# Shaping a minibinder for GreA

How does a small helical protein cover an oily surface that is interrupted by polar and charged groups? This site on transcription elongation factor GreA mixes leucine, isoleucine and phenylalanine with glutamine, lysine and arginine, so a binder must bury hydrocarbon without stranding groups that need water or a partner. Every structure and binding outcome here is computed, and none is measured.

Target sequence: MSRGFVKEDDQEEAPIIPPRAALPAGETNYVTPNGLKELKNEEEALIEERANLDKQNDTERRRAQAVIDGKLKLLRERISTARLLKPEDQPADEVRFGALVELLQNGNKQEFQIVGVDEANVKKQKIAFVAPIAKAVTGKKVGDKVDFKLGEEIRKLEILKITY

Starting binder: MRYEKLRERYDNDGLEALLSENLSEEELEVLAEGMYMFLGVTEEQVDSMSDEEFEAHVRFARSFLQ

A model of the two together, with the target as the first chain:
């Protein structure tokens, strides 16, 4: 304070931490075995990255560490709240968490796996259990139909196959 | 609003103008609705996605819509 600028509050700017995939309030943090493994692998990678930082500037190094520490905090909250659901514990004839679901729409087949929010990845056809399509098919059985309103049209999806 | 003319036609005509066929503004809104209705993509997510992530979401939604 003696220097005429408010710099002691600005020495350590709060880092911008990329948010993790959202888990809506009140939802349980379900994870697949693969999802849990990926979370733990991510933790190990962040710890190693932190340990291997090589910055010439102490300010730059502290900023990099603060970003990693912020990521670790968010990640550790996800690991600590993770609730593992194993495929062998799911009903084989019903769409539940962890299911690989095959759908038919207009003669076209689509498939995706229902997973936890952190494991979701559209390139791998993994859809978060909180996504509308996942909610719509949860509880359905092979042969069941699901209605979606899309614009003015209602489209019908049929469950073709369920795999755990 | 809901991916504003599908991110202004993917920032002026990228990703094959959202996978061909000269989409009308109404068709862009249907594609955006598909991304929302199938995948739950929020405005915040579109704003923060990389181009590669955005393209993957468009491709996935488009495959459901034909």
């Amino acid at each position: 304070m003696s220097r005429g600028f408010v710099k002691e509050d600005d020495q350590e700017e709060a880092p911008i931490i990329p948010p993790r995939a959202a888990l809506p309030a009140g939802e349980t943090n379900y994870v697949t075995p693969n999802g849990l493994k990926e979370l733990k692998n991510e933790e190990e990678a962040l710890i190693e990255e932190r340990a291997n930082l090589d910055k010439q500037n102490d300010t730059e190094r502290r900023r990099a560490q603060a970003v990693i520490d912020g990521k670790l905090k968010l990640l550790r909250e996800r690991i600590s709240t993770a609730r593992l659901l194993k495929p062998e514990d799911q009903p084989a004839d019903e769409v539940r968490f962890g299911a690989l679901v095959e759908l038919l729409q207009n003669g076209n087949k689509q498939e995706f796996q229902i997973v936890g929010v952190d494991e979701a990845n559209v390139k791998k056809q993994k859809i978060a259990f909180v996504a509308p399509i996942a909610k719509a098919v949860t509880g359905k059985k092979v042969g069941d139909k699901v209605d979606f309103k899309l614009g003015e049209e209602i489209r019908k999806l049929e469950i073709l196959k369920i795999t755990y | 609003m809901r991916y504003e003319k599908l991110r202004e036609r993917y920032d002026n005509d990228g990703l094959e103008a959202l996978l061909s066929e000269n989409l009308s503004e109404e068709e862009l809104e249907v594609l955006a609705e598909g991304m929302y209705m199938f995948l739950g993509v929020t405005e915040e997510q579109v704003d923060s996605m990389s181009d590669e992530e955005f393209e993957a979401h468009v491709r996935f939604a488009r495959s459901f819509l034909q």

The binder has 66 residues, and every residue numbered above 100 belongs to the target. Each variant is compared with the parent sequence, meaning the best design so far.

## 1. Y36E

Relative to the parent sequence, would Y36E be expected to raise or lower binding? Raise it, most likely. In the binder's first helix, both tyrosine and glutamate only graze the target's Pro132. Elsewhere, Leu39 gains Ile127 and Phe64 loses Phe112, so the contacts offer no clear explanation. The swap is kept.

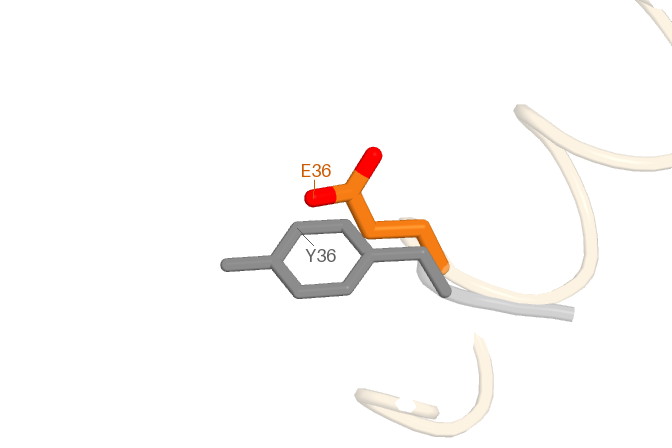
Y36E, with the old side chain gray and the new one orange; target residues, blue in other close-ups, are too distant to appear. Dashes in these pictures mark polar contacts in a single prediction; the text goes by what most predictions agree on, which may be fewer bonds.

## 2. G40V

Does G40V render the binder less effective in the prediction? Yes, less effective. This loop glycine lies lightly against the target's Pro132, whereas valine presses on Val130 and Ala131. The backbone hydrogen bond with Ile133 shifts from Phe38 to Met37, while Leu39 and Phe64 lose hydrophobic contacts. The added bulk may nudge the helix out of register, and Gly40 stays.

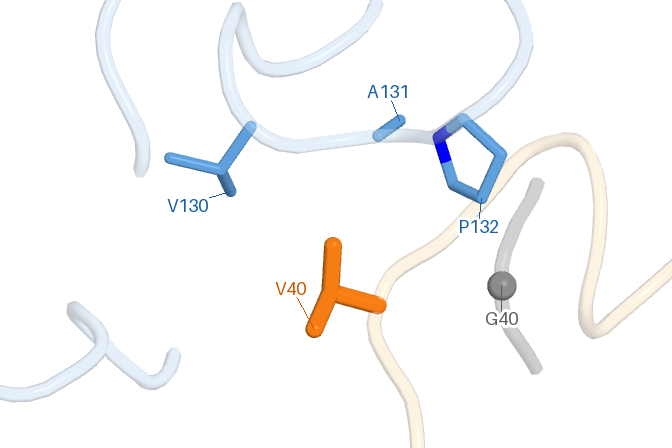
G40V beside the target's Val130, Ala131 and Pro132.

## 3. G34A and F38Y

What is the expected affinity change for the variant with G34A and F38Y? An increase. In the first helix, alanine's methyl group rests on the target's Leu150, which glycine hardly reaches. Tyr38 keeps phenylalanine's backbone bond with Ile133 and its packing against Ile133 and Phe148, though not Leu150. Phe64 gains contact with Ile133 and a backbone bond to Gln105. Alanine may also steady the helix, but neither swap can be credited alone. Both carry forward.

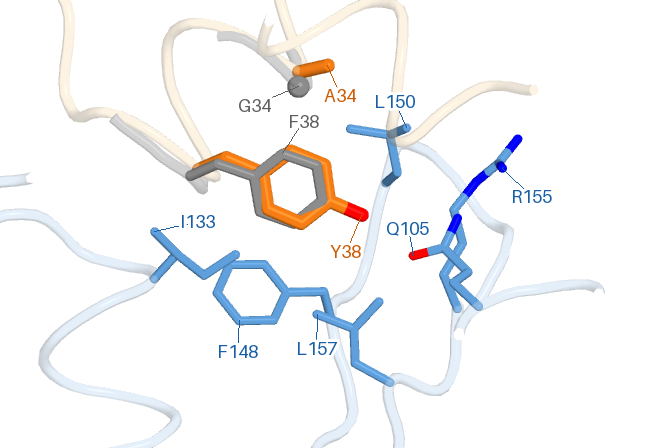
G34A and F38Y near the target's Ile133, Phe148 and Leu150.

## 4. A34Q and Y38F

Would A34Q with Y38F be expected to raise or lower binding? Lower it, most likely. Gln34 still meets the target's Leu150, and Phe38 retains tyrosine's contacts, but Met37 loses Leu150 and Phe64 loses Ile133. A longer, polar residue at 34 may unsettle its neighbors, or the missing hydroxyl may matter. Neither swap is kept.

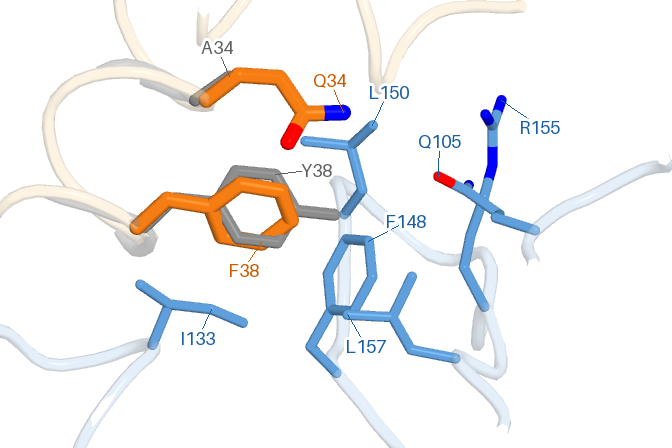
A34Q and Y38F with the target's Ile133, Phe148 and Leu150.

## 5. E52P and S63D

Do E52P and S63D make the modelled binder less effective? Yes, they do. In the third helix, proline removes Glu52's salt bridge to the target's Lys123, and aspartate gives up Ser63's hydrogen bonds to Gln110. The binder also docks differently, perhaps because polar anchors go at both ends of the helix. The parent sequence stands.

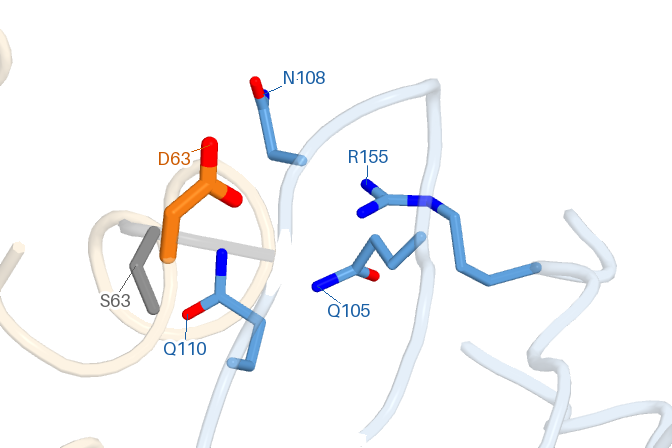
S63D among the target's Gln105, Asn108, Gln110 and Arg155.

## 6. E33D and F64A

What affinity change is expected from E33D with F64A? A decrease. Glu33 lies along the target's Leu150 and hydrogen-bonds to the Gly151 backbone, while the shorter aspartate here only brushes Leu150. Ala64 preserves the backbone bonds to Gln105 and Arg155 but has no ring to cover Gln110, Ile133 and Leu157. Ser63 also lets go of Gln110. Losing the ring is a plausible cause, though it is not tested alone. The pair is dropped.

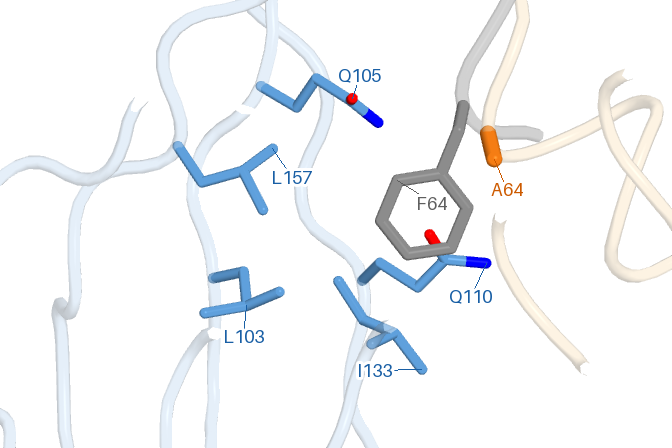
F64A facing the target's Leu103, Gln110, Ile133 and Leu157.

## 7. E33Y and M37I

Relative to the parent sequence, should E33Y and M37I raise or lower predicted binding? Lower it, most likely. Tyr33 stays against the target's Leu150 but lacks glutamate's bond to Gly151. Ile37 adds Phe148 to methionine's contact with Leu150, yet Ala34 slips off Leu150 and Phe64 off Ile133. The new packing apparently fails to repay these losses, and neither swap stays.

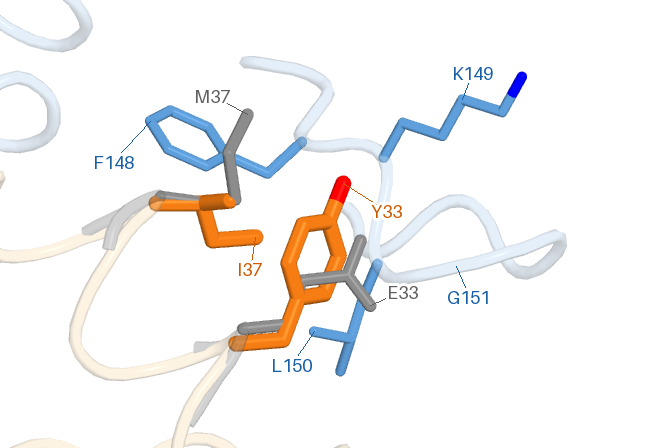
E33Y and M37I along the target's Phe148, Lys149, Leu150 and Gly151.

## 8. E33I and E52T

Are E33I and E52T predicted to render the binder less effective? Yes, less effective. Ile33 touches the target's Leu150, but its side chain cannot hydrogen-bond to Gly151, and neutral Thr52 forfeits the salt bridge with Lys123. Both new residues also branch close to the backbone, which helices tend to disfavor. Either effect could contribute, and the variant is set aside.

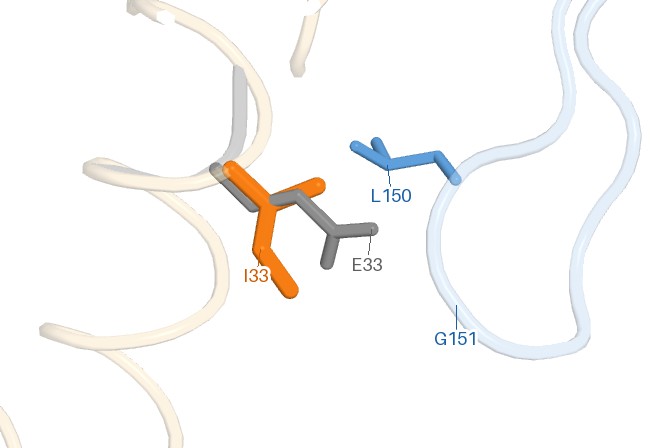
E33I next to the target's Leu150 and Gly151.

## 9. E36D and H57Y

What is the expected affinity change for E36D with H57Y? None to speak of. Asp36 keeps glutamate's charge and its glancing approach to the target's Pro132. In the third helix, Tyr57 leans on Val122 as histidine does. Trading acid for acid and ring for ring seems to preserve what matters, and the parent sequence is retained.

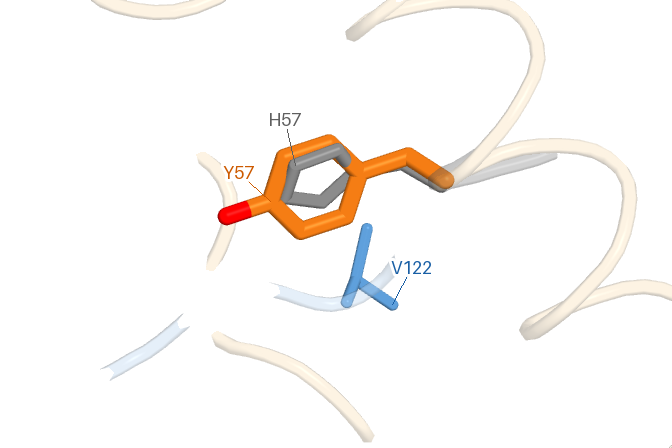
H57Y beside the target's Val122.

## 10. Y38R and F64W

Would Y38R with F64W be expected to raise or lower binding? Lower it, and by a wide margin. Arg38 keeps the backbone bond and adds a hydrogen bond to the target's Gln105, but loses tyrosine's packing against Ile133. Trp64 reaches Leu103 and Phe112 while leaving Leu157. A charge and a larger ring may be too much for this shared hydrophobic patch. Both are discarded.

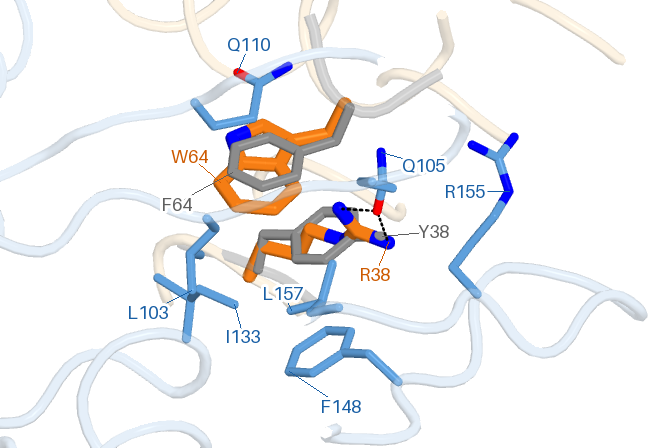
Y38R and F64W amid the target's Leu103, Gln105, Ile133, Phe148 and Leu157.

## 11. Y38D and L39V

Do Y38D and L39V leave the binder less effective in the model? Yes, far less. Asp38 loses tyrosine's hold on the target's Ile133 and Phe148, and the backbone bond with Ile133 passes to Met37. Val39, like leucine, makes only faint contact. A short acid probably cannot replace a ring on this oily surface, although the valine may contribute. Neither carries forward.

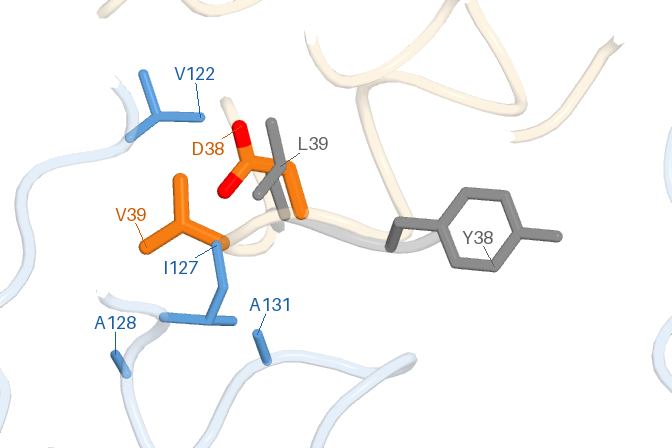
Y38D and L39V near the target's Val122, Ile127, Ala128 and Ala131, with the old binder laid onto the new pose.

## 12. H57L

What affinity change is expected for the H57L variant? A decrease. Leucine still contacts the target's Val122, but Ala34 loses Leu150, Phe60 loses Phe112 and Phe64 loses Ile133. Since the variant containing Tyr57 holds level, a flat ring here may seat the binder better than a branched chain. His57 stays.

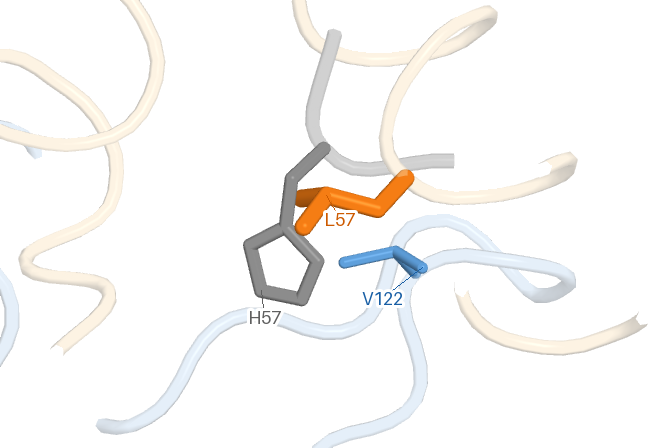
H57L against the target's Val122.

## 13. E33D and L65D

Relative to the parent sequence, would E33D and L65D be expected to raise or lower binding? Raise it, most likely. At the end of the third helix, Leu65 only skims the target, whereas Asp65 forms a salt bridge with Arg155. Asp33 this time keeps glutamate's contacts with Leu150 and Gly151. Phe60 gains Gln110 and Ile133, although Ser63 and Phe64 give up backbone bonds. The new charge pair is a likely contributor, but it is not isolated. Both swaps join the parent sequence.

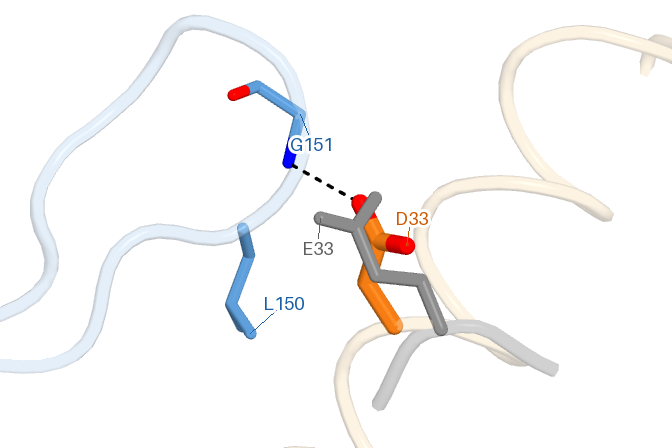
E33D beside the target's Leu150 and Gly151.

## 14. A56L and H57M

Are A56L and H57M predicted to make the binder less effective? Yes, much less. In the parent sequence, Ala56 nestles against the target's Val122 and Lys123, and His57 also meets Val122. The variant cannot be placed reliably on the target, so its contacts are unknown. Leucine may simply be too large for alanine's space. The pair is rejected.

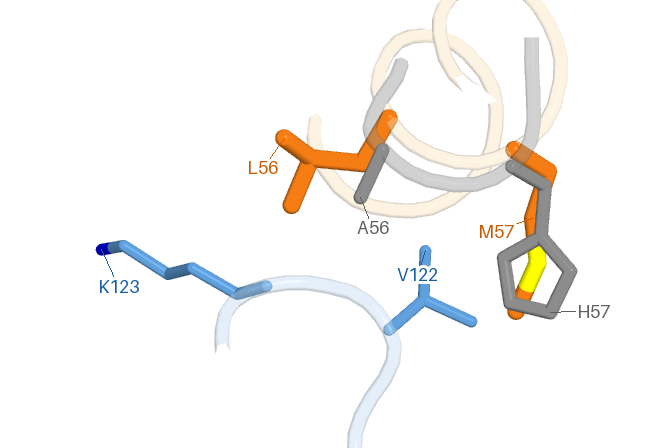
A56L and H57M with the target's Val122 and Lys123.

## 15. S63L

What is the expected affinity change for the S63L variant? A decrease. Serine both touches and hydrogen-bonds to the target's Gln110. Leucine keeps only the touch, and Phe64 loses contact with Gln105. The glutamine amide seems better served by a hydroxyl than by hydrocarbon, so Ser63 remains.

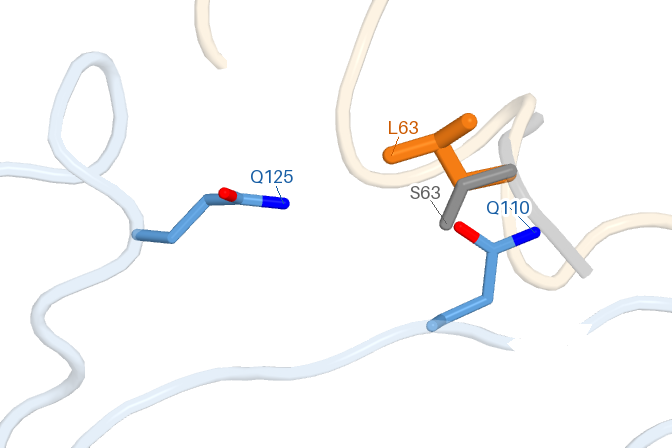
S63L near the target's Gln110 and Gln125.

## 16. S63W

Would S63W be expected to raise or lower binding? Lower it, most likely. Tryptophan lies against the target's Gln110 without reproducing serine's hydrogen bond. Phe60 loses Gln110 and Ile133, and Asp33 loses its bond to Gly151, suggesting that bulk here disturbs the wider fit. The swap is not kept.

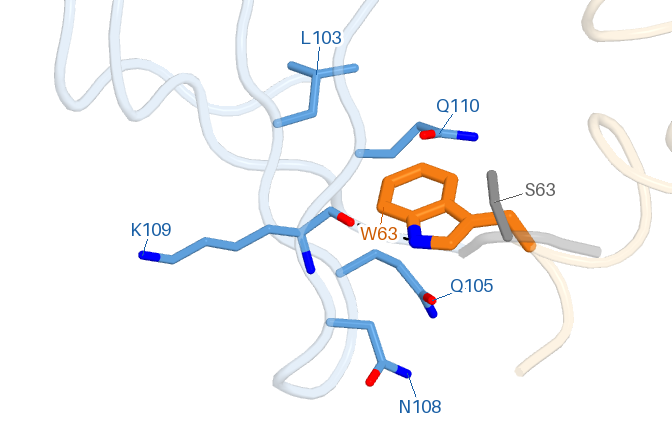
S63W among the target's Gln105, Asn108, Lys109 and Gln110.

## 17. Y38E

Does Y38E render the modelled binder less effective? Yes, far less effective. Glutamate retains the backbone bond and contact with the target's Phe148, but loses tyrosine's packing against Ile133, Leu150 and Leu157. Asp33 also disengages. This lone swap supports the inference from the arginine and aspartate variants that position 38 needs an uncharged ring. Tyr38 stays.

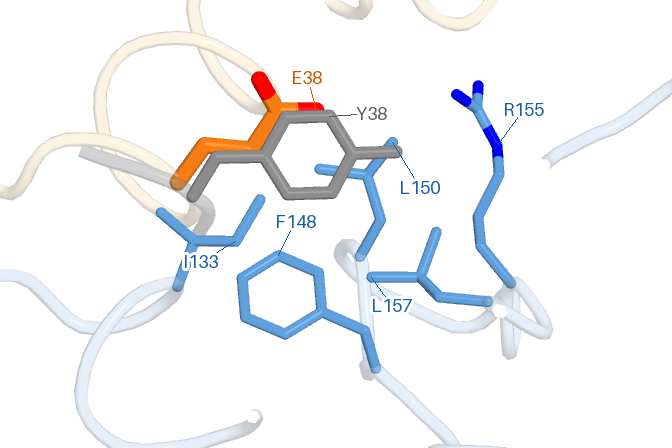
Y38E facing the target's Ile133, Phe148, Leu150 and Leu157.

## What does GreA want from a binder?

The best design combines E33D, G34A, Y36E, F38Y and L65D. It is predicted to bind far better than the start, with a confidently modelled interface.

Final binder: MRYEKLRERYDNDGLEALLSENLSEEELEVLADAMEMYLGVTEEQVDSMSDEEFEAHVRFARSFDQ

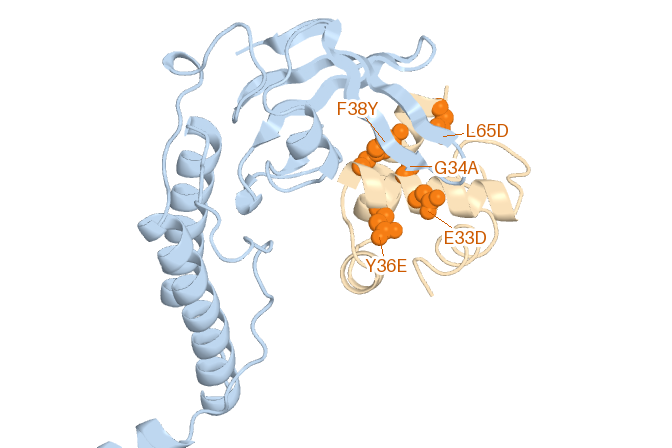
The final complex, with the target pale blue, the binder pale orange and side chains that differ from the start as orange spheres.

The predictions favor an aromatic center, with the binder's Tyr38, Phe60 and Phe64 gathered around the target's Ile133 and the Tyr38 backbone bonded to it. Beside them, Ala34 and Met37 cover Leu150, while small Ala56 and a ring at 57 meet Val122.

At the rim, they favor matched polar partners: an acid at 33 for the Gly151 backbone, Glu52 for Lys123, Ser63 for Gln110 and Asp65 for Arg155. Glutamate is also preferred to tyrosine at 36, despite scant contact.

Above all, the predictions disfavor charge at 38 and the leucine and methionine pair at 56 and 57. They also argue against bulk at 40 or 63, and against variants that remove the Phe64 ring or the rim's polar anchors.